Client: A tryptophan in one of the target's loops stands out at this site. The target is a demethylase from Bacteroidales, possibly just one domain of it, and the binder is a 93-residue minibinder.

Target sequence: MAKQISRGKFLLIECTAGELMNAVGSDICICDWCGNPFLPSDKGVYIAVLNHWYCWNCFLEWYAGAEWYPEDVDYERKNFEFYAPRFGIKCQ

Starting binder: GKEDKKLISELKKVVQESNLSQVKKAIILKAINKKKPEIVSLVKGGKKNEVVEILKKEIKKQPLSEADVEELESSAEHIILKFMKKLRALLSQ

This is the structural model for those sequences.
């Protein structure tokens, strides 16, 4: 079950590849960090500021070096507000 | 292979070290992922300018302002220069 998670100031949705595929209407899920395809049961994170899904290990690698910038706020919020309902997550 | 994955991982770390916003970093990271085989081949051949040109082409495909394109293209040049210097230093050990 997809859920919003907290890491710094980023808007993040923990979800399986299958949950992402359903939310975006795609037949495949590719991690945008490593470029590998994944099975529907594989866990990862939709990262609203990037408008990308990363598999869990790649998300951790990305987050370790990631910094949130105020100039990204409108793009991040737009993406999160668009996709959160598709994951069954309420936007405030 | 395994060596190619490490090479790409090191390049992505240099992108993360840049001063670009996360949105702009993602544009370069996506270009690297899309053109991974070409970039690996060119890096192994020491052809930094050709790697930069691949990234510039992918950046120009994005719906960006002229100023953002120029910023990303300049950043791509610095990233590749820094990466090739790191790679050369590692190979000299």
């Amino acid at each position: 079950m997809a859920k919003q998670i907290s890491r710094g100031k980023f808007l993040l949705i923990e979800c399986t590849a299958g949950e992402l595929m359903n939310a975006v209407g795609s037949d495949i899920c590719i991690c945008d960090w490593c470029g590998n395809p994944f099975l529907p049961s594989d866990k990862g994170v939709y990262i609203a500021v990037l408008n990308h899904w990363y598999c869990w290990n790649c998300f951790l690698e990305w987050y370790a070096g990631a910094e949130w910038y105020p100039e990204d706020v409108d793009y991040e919020r737009k993406n999160f507000e668009f996709y959160a309902p598709r994951f069954g997550i309420k936007c405030q | 292979g395994k060596e190619d994955k490490k090479l790409i991982s090191e390049l992505k770390k240099v992108v993360q070290e840049s001063n670009l916003s996360q949105v702009k970093k993602a544009i370069i990271l996506k270009a690297i992922n899309k053109k991974k085989p070409e970039i690996v081949s060119l890096v192994k051949g020491g052809k930094k300018n050709e790697v930069v040109e691949i990234l510039k082409k992918e950046i120009k495909k994005q719906p960006l302002s002229e100023a953002d394109v120029e910023e990303l293209e300049s950043s791509a040049e610095h990233i590749i220069l820094k990466f090739m210097k790191k790679l050369r230093a590692l190979l000299s050990q």

How do they meet?

Consultant: Every structure and binding verdict here is predicted by computation, and none is measured. That tryptophan, the target's Trp33, lies against Lys12 and Gln16 of the binder's first helix and Leu29 of its second. The start of the second helix meets the target's Val49, Leu50, Trp62, Glu71, Asp72 and Tyr75. Each candidate is compared with the parent, the best design up to that point.

Client: What does V23Y do to the binder?

Consultant: Val23, early in the second helix, rests against the target's Asp72 and Tyr75. The candidate ranks about level with the parent, which stays. Tyrosine touches Tyr75 but not Asp72, so one contact may be making up for the other.

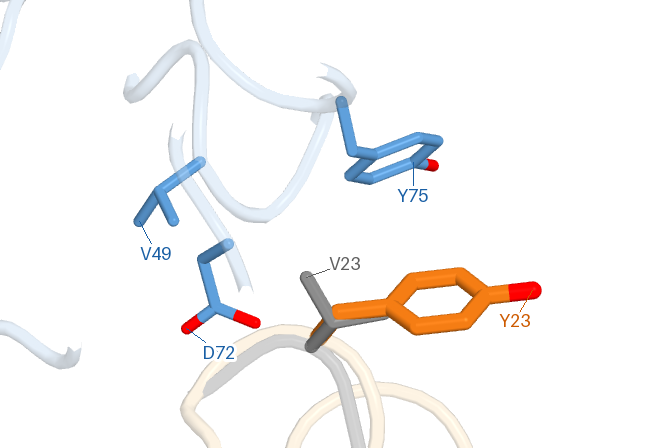
V23Y beside Val49, Asp72 and Tyr75, with the old side chain gray, the new one orange and target residues blue. In every panel, a dashed line is a polar contact in that particular model; the text goes by what most predictions agree on, which may be fewer bonds.

Client: And K60R?

Consultant: Lys60, in the binder's third helix, has no lasting contact with the target. Predicted affinity is essentially unchanged, and lysine stays. Arginine finds no partner either, as one might expect of a like-charged swap away from the interface.

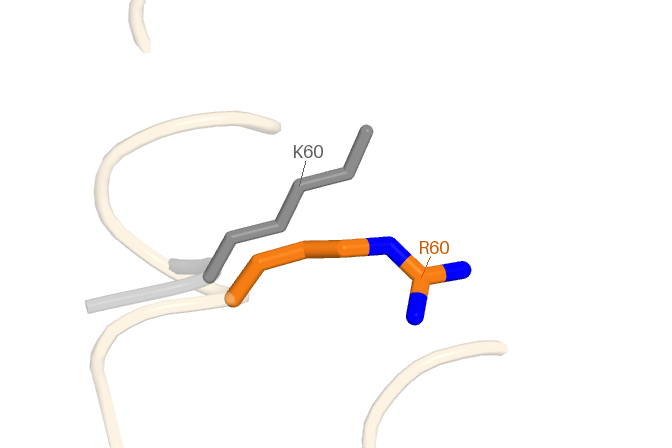
K60R, with no target residue near enough to draw.

Client: What about V23A?

Consultant: This shortens the valine lying against the target's Asp72 and Tyr75. The candidate is far more likely to bind, by the model, and becomes the parent. Alanine keeps both contacts, and its backbone now hydrogen-bonds to Asp72. Removing valine's branch probably lets the helix settle closer to that carboxylate.

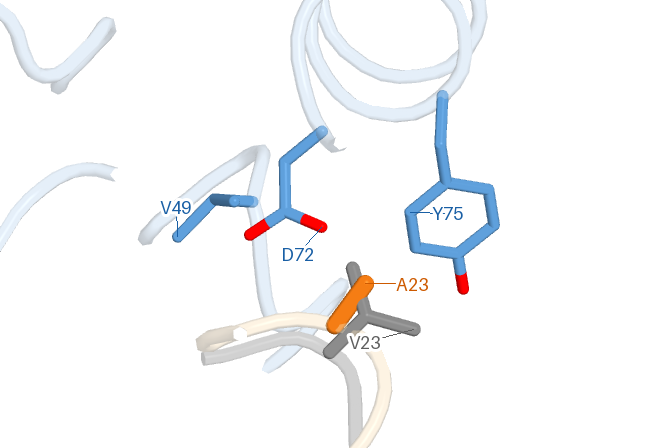
V23A with the target's Val49, Asp72 and Tyr75.

Client: Then A23L?

Consultant: Ala23 has that backbone bond to the target's Asp72 and touches Tyr75. Predicted affinity falls sharply, so alanine remains. The model cannot place this binder reliably. Leucine may crowd Asp72, though size alone is no explanation, since tyrosine did as well as valine.

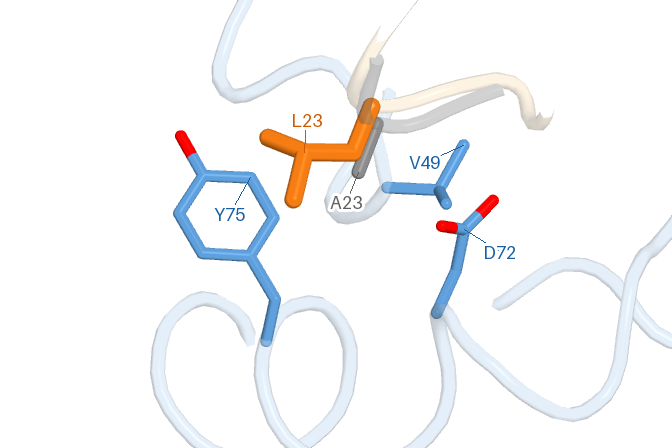
A23L with the target's Val49, Asp72 and Tyr75.

Client: How does S21P fare?

Consultant: Ser21, in the loop before the binder's second helix, lies against the target's Tyr69 and Glu71 and hydrogen-bonds to Asp72. The candidate ranks lower and is dropped. Proline keeps only the Glu71 contact. The binder also loses Lys24's salt bridge to Glu71 and Gln22's contact with the target's Phe10, despite new hydrogen bonds from its Ser9 and Lys36. Proline has neither a hydroxyl nor a backbone NH to offer Asp72, which likely unsettles this corner.

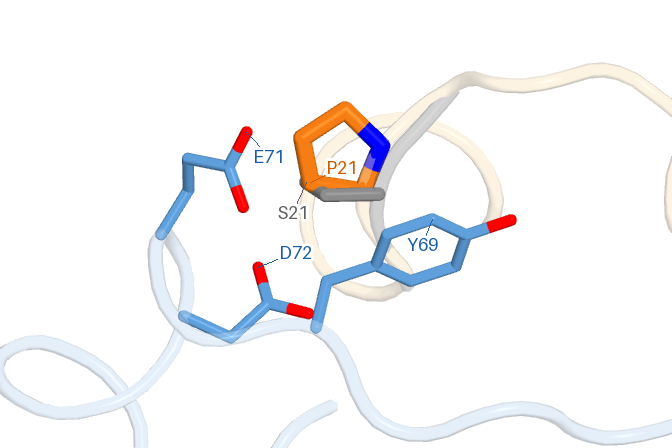
S21P with the target's Tyr69, Glu71 and Asp72.

Client: What happens with Q22R?

Consultant: The binder's Gln22 nestles among the target's Phe10, Val49 and Trp62. It hydrogen-bonds to Trp62 and the Glu67 backbone, while its own backbone bonds to Asp72. Arginine is expected to reduce affinity greatly and is not kept. No dependable binding arrangement emerges, perhaps because a long, charged side chain suits this partly hydrophobic pocket poorly.

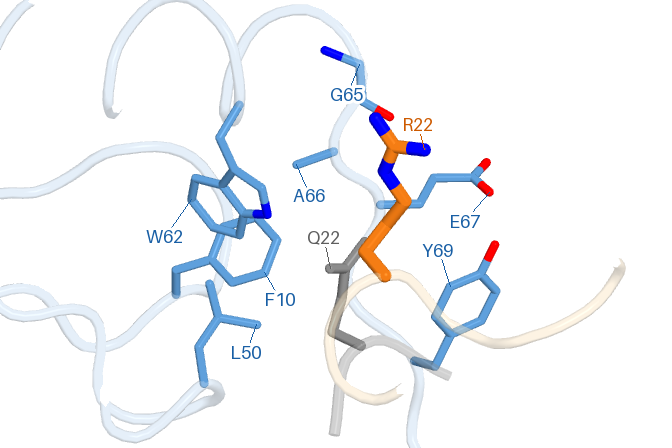
Q22R among target residues including Phe10, Trp62, Glu67 and Tyr69.

Client: And Q22I, at the same position?

Consultant: It replaces the same glutamine, with its bonds to the target's Trp62 and Glu67. This candidate ranks far lower, so Gln22 stays. Its placement is uncertain too. Isoleucine is hydrophobic, but it branches near the backbone and its side chain cannot hydrogen-bond, and either could matter.

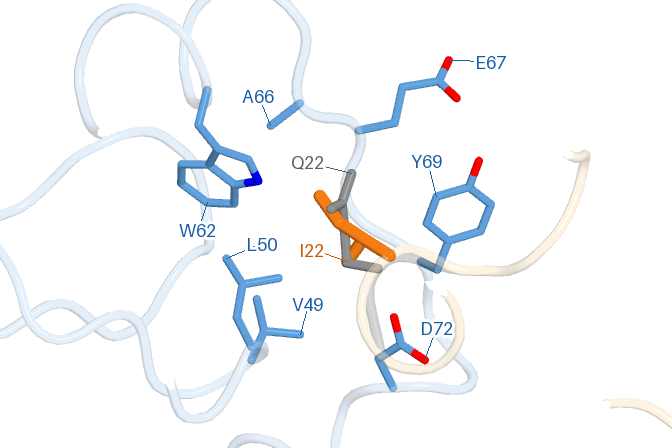
Q22I among target residues including Val49, Trp62, Glu67 and Asp72.

Client: What of S9L?

Consultant: Ser9, in the binder's first helix, makes no consistent target contact in the parent. Predicted affinity rises substantially, and the new parent carries S9L+V23A. Leucine lies against the target's Trp33, and the binder's Lys12 gains a hydrogen bond to the backbone of the target's Asp32. Covering more of the indole ring with a nonpolar side chain plausibly steadies this helix against the loop.

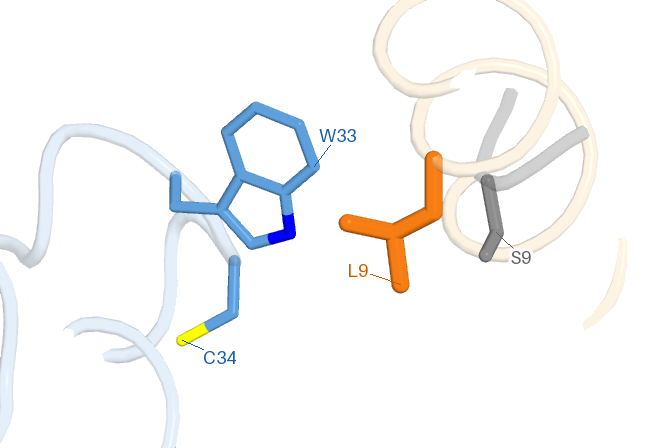
S9L with the target's Trp33 and Cys34.

Client: How about A23E?

Consultant: The binder's Ala23 sits against the target's Tyr75 and Asp72, bonding to the latter through its backbone. By the model, the candidate is much less likely to bind, and alanine is retained. There is no trustworthy pose to inspect, but repulsion from the target's acidic Glu71 and Asp72 is a reasonable guess.

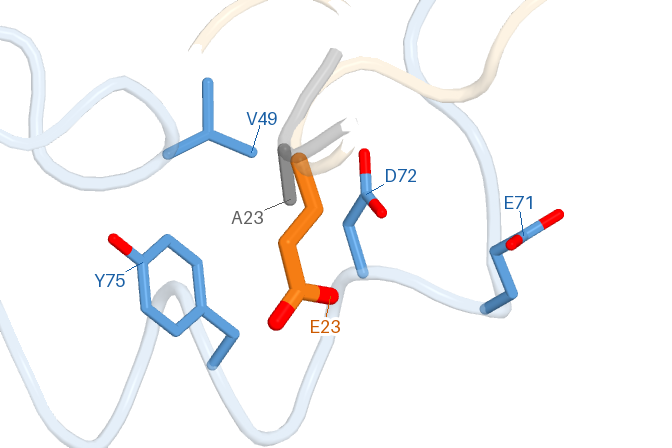
A23E laid onto the parent's pose, with the target's Val49, Glu71, Asp72 and Tyr75.

Client: What does Q22N give?

Consultant: It shortens the glutamine that touches the target's Phe10, Val49 and Trp62. The ranking hardly moves, and the parent stands. Asparagine loses Phe10 and Trp62, keeps Val49 and picks up Tyr69. The hydrogen bonds to the Glu67 backbone and Asp72 survive. A modest amide therefore seems sufficient, even without the Trp62 bond.

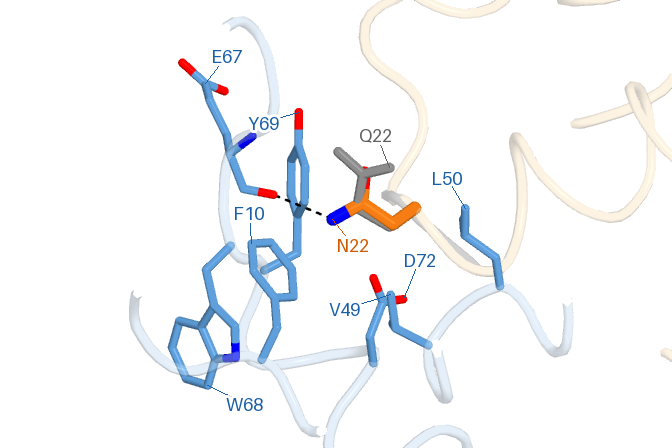
Q22N among target residues including Val49, Glu67, Tyr69 and Asp72.

Client: And N33K in the binder?

Consultant: Its Asn33, further along the second helix, hydrogen-bonds to the backbone of the target's Asp32. The substitution is expected to reduce affinity and is set aside. Lysine forms a salt bridge with Asp32 instead. A flexible charge pair, competing with water, may be worth less than a short amide bonded to the main chain.

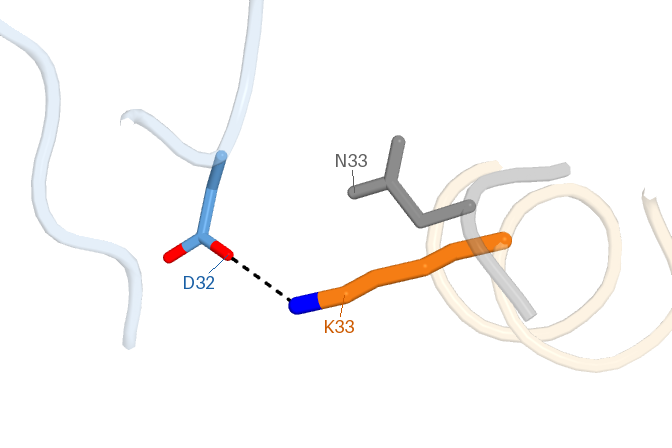
N33K with the target's Asp32.

Client: What follows from A26W?

Consultant: Ala26, in the binder's second helix, rests on the target's Leu50. Predicted affinity falls steeply, leaving the parent in place. The model finds no convincing way to seat the binder, probably because an indole needs more room than this close approach allows.

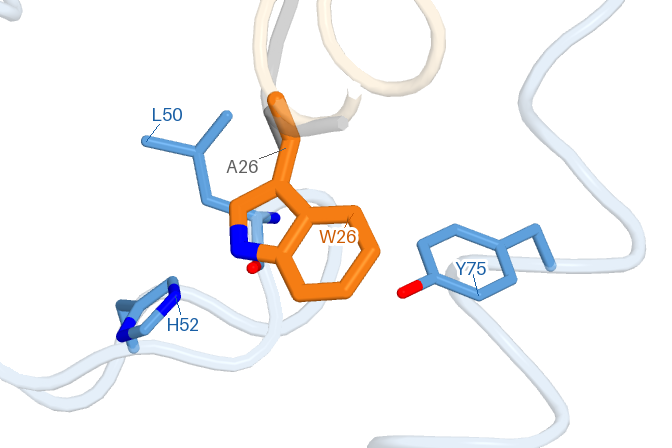
A26W with the target's Leu50, His52 and Tyr75.

Client: Does L20I change anything?

Consultant: The binder's Leu20, in the loop between its first and second helices, only grazes the target's Tyr69. The candidate is about as likely to bind, by the model, so leucine stays. Ile20 hydrogen-bonds to Tyr69 through its backbone, which suggests that the choice between these similar side chains matters little.

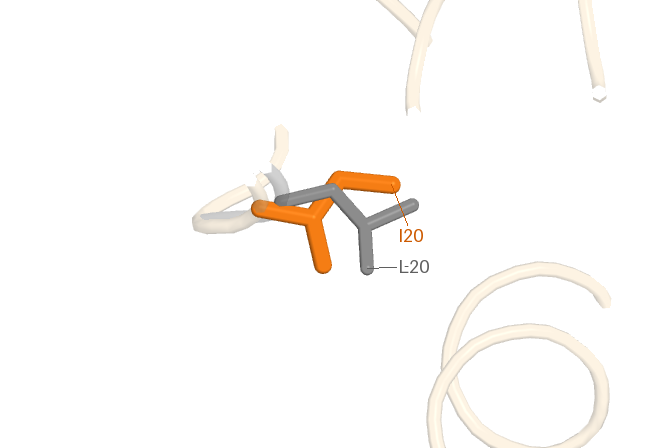
L20I, with no target residue close enough to appear.

Client: Where does K24N land?

Consultant: Lys24, in the binder's second helix, forms a salt bridge with the target's Glu71. The candidate ranks much lower and is discarded. Asparagine, shorter and neutral, holds no steady contact. Positive charge with enough reach appears important beside this acidic patch.

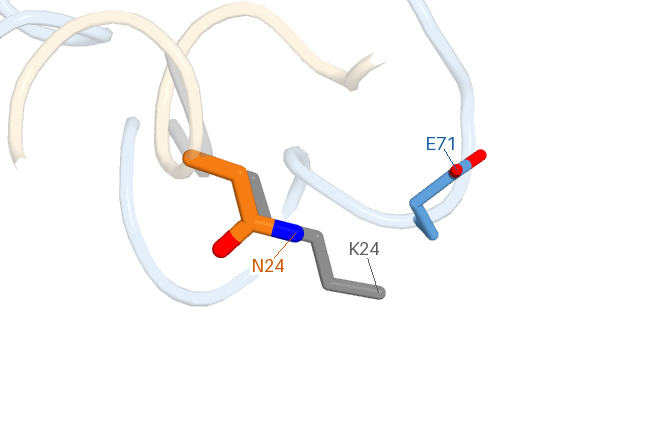
K24N with the target's Glu71.

Client: And Q22Y?

Consultant: This again replaces the binder's glutamine in the pocket of the target's Phe10, Val49 and Trp62. The expected result is a large reduction in affinity, so glutamine remains. Tyrosine touches those residues plus Leu50, Ala66, Glu67 and Tyr69, and keeps the bonds to Glu67 and Asp72. However, the Trp62 hydrogen bond goes, and the binder's Ala23 no longer rests against Asp72. Asparagine managed without that Trp62 bond, so the likelier trouble is the ring displacing the helix.

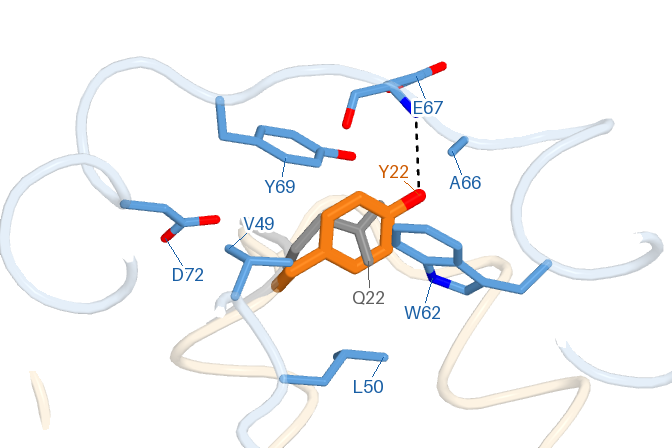
Q22Y among target residues including Val49, Leu50, Trp62 and Asp72.

Client: What about Q16E?

Consultant: In the parent, Gln16 of the binder's first helix just brushes the target's Trp33, Trp62, Gly65 and Ala66. Predicted affinity holds roughly steady, and the substitution is not adopted. Glutamate lies against Trp33, but its similar shape and added charge apparently bring no net benefit.

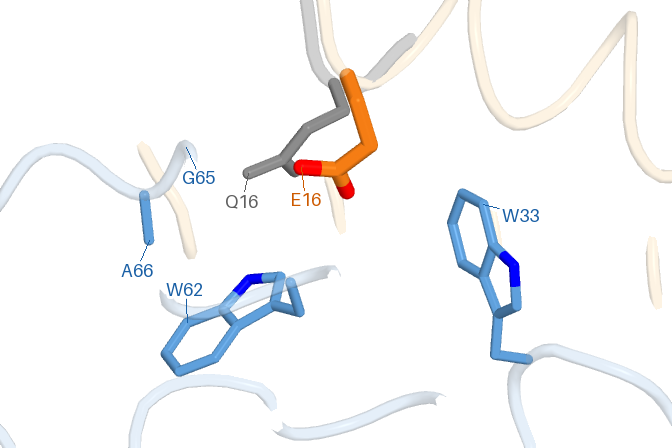
Q16E with the target's Trp33, Trp62, Gly65 and Ala66.

Client: How does A26G do?

Consultant: It removes the binder's methyl group that touches the target's Leu50. The candidate ranks higher and becomes the parent. Gly26 hydrogen-bonds through its backbone to the target's His52, and the binder's Leu29 now reaches His52 too. Glycine usually costs a helix some stability, but a closer approach seems to outweigh that, consistent with tryptophan's poor showing here.

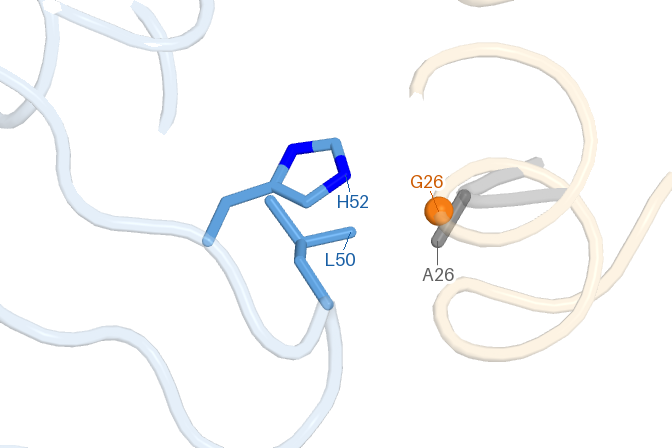
A26G with the target's Leu50 and His52.

Client: And L29H?

Consultant: The binder's Leu29 lies against the target's Trp33 and His52. The model makes this candidate less likely to bind, so leucine stays. Histidine touches the same residues, and the binder's Lys13 gains contact with Trp33. The contacts do not explain the drop, though a polar ring may cover these aromatics less favorably than leucine.

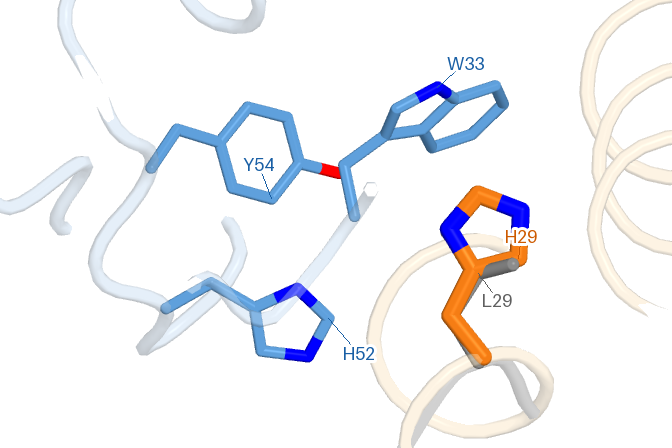
L29H with the target's Trp33, His52 and Tyr54.

Client: Which design comes out best overall?

Consultant: The one carrying S9L+V23A+A26G. It ranks far higher than the start, and its interface is predicted with confidence.

Final binder: GKEDKKLILELKKVVQESNLSQAKKGIILKAINKKKPEIVSLVKGGKKNEVVEILKKEIKKQPLSEADVEELESSAEHIILKFMKKLRALLSQ

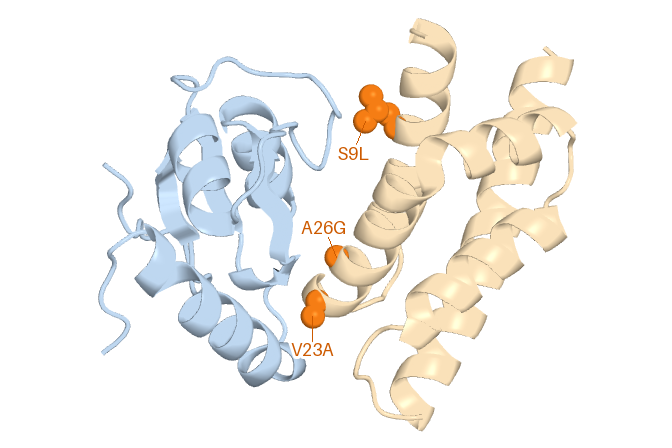
The whole final complex, with the target pale blue, the binder pale orange and side chains that differ from the start as orange spheres.

Client: So what does this target want from a binder?

Consultant: The predictions favor nonpolar cover for the target's Trp33, supplied by the binder's Leu9 and Leu29, with Lys12 alongside bonding to the loop's backbone. At binder position 33, they prefer asparagine's bond to the target's Asp32 backbone over lysine's salt bridge.

Around the target's Glu71 and Asp72, they favor a compact arrangement on the binder: serine at 21 to hydrogen-bond to Asp72, glutamine or asparagine at 22 to fill the pocket and bond to the Glu67 backbone, alanine at 23, and lysine at 24 to pair with Glu71. Glycine at binder position 26 lets the backbone reach the target's His52. Binder positions 16, 20 and 60 tolerate the conservative swaps tried.

The predictions argue against proline at binder position 21, arginine, isoleucine or tyrosine at 22, leucine or glutamate at 23, losing the lysine at 24, bulk at 26 and histidine at 29. They favor small side chains where the second helix comes closest to the target, and added hydrophobic contact where there is room for it, at the target's Trp33.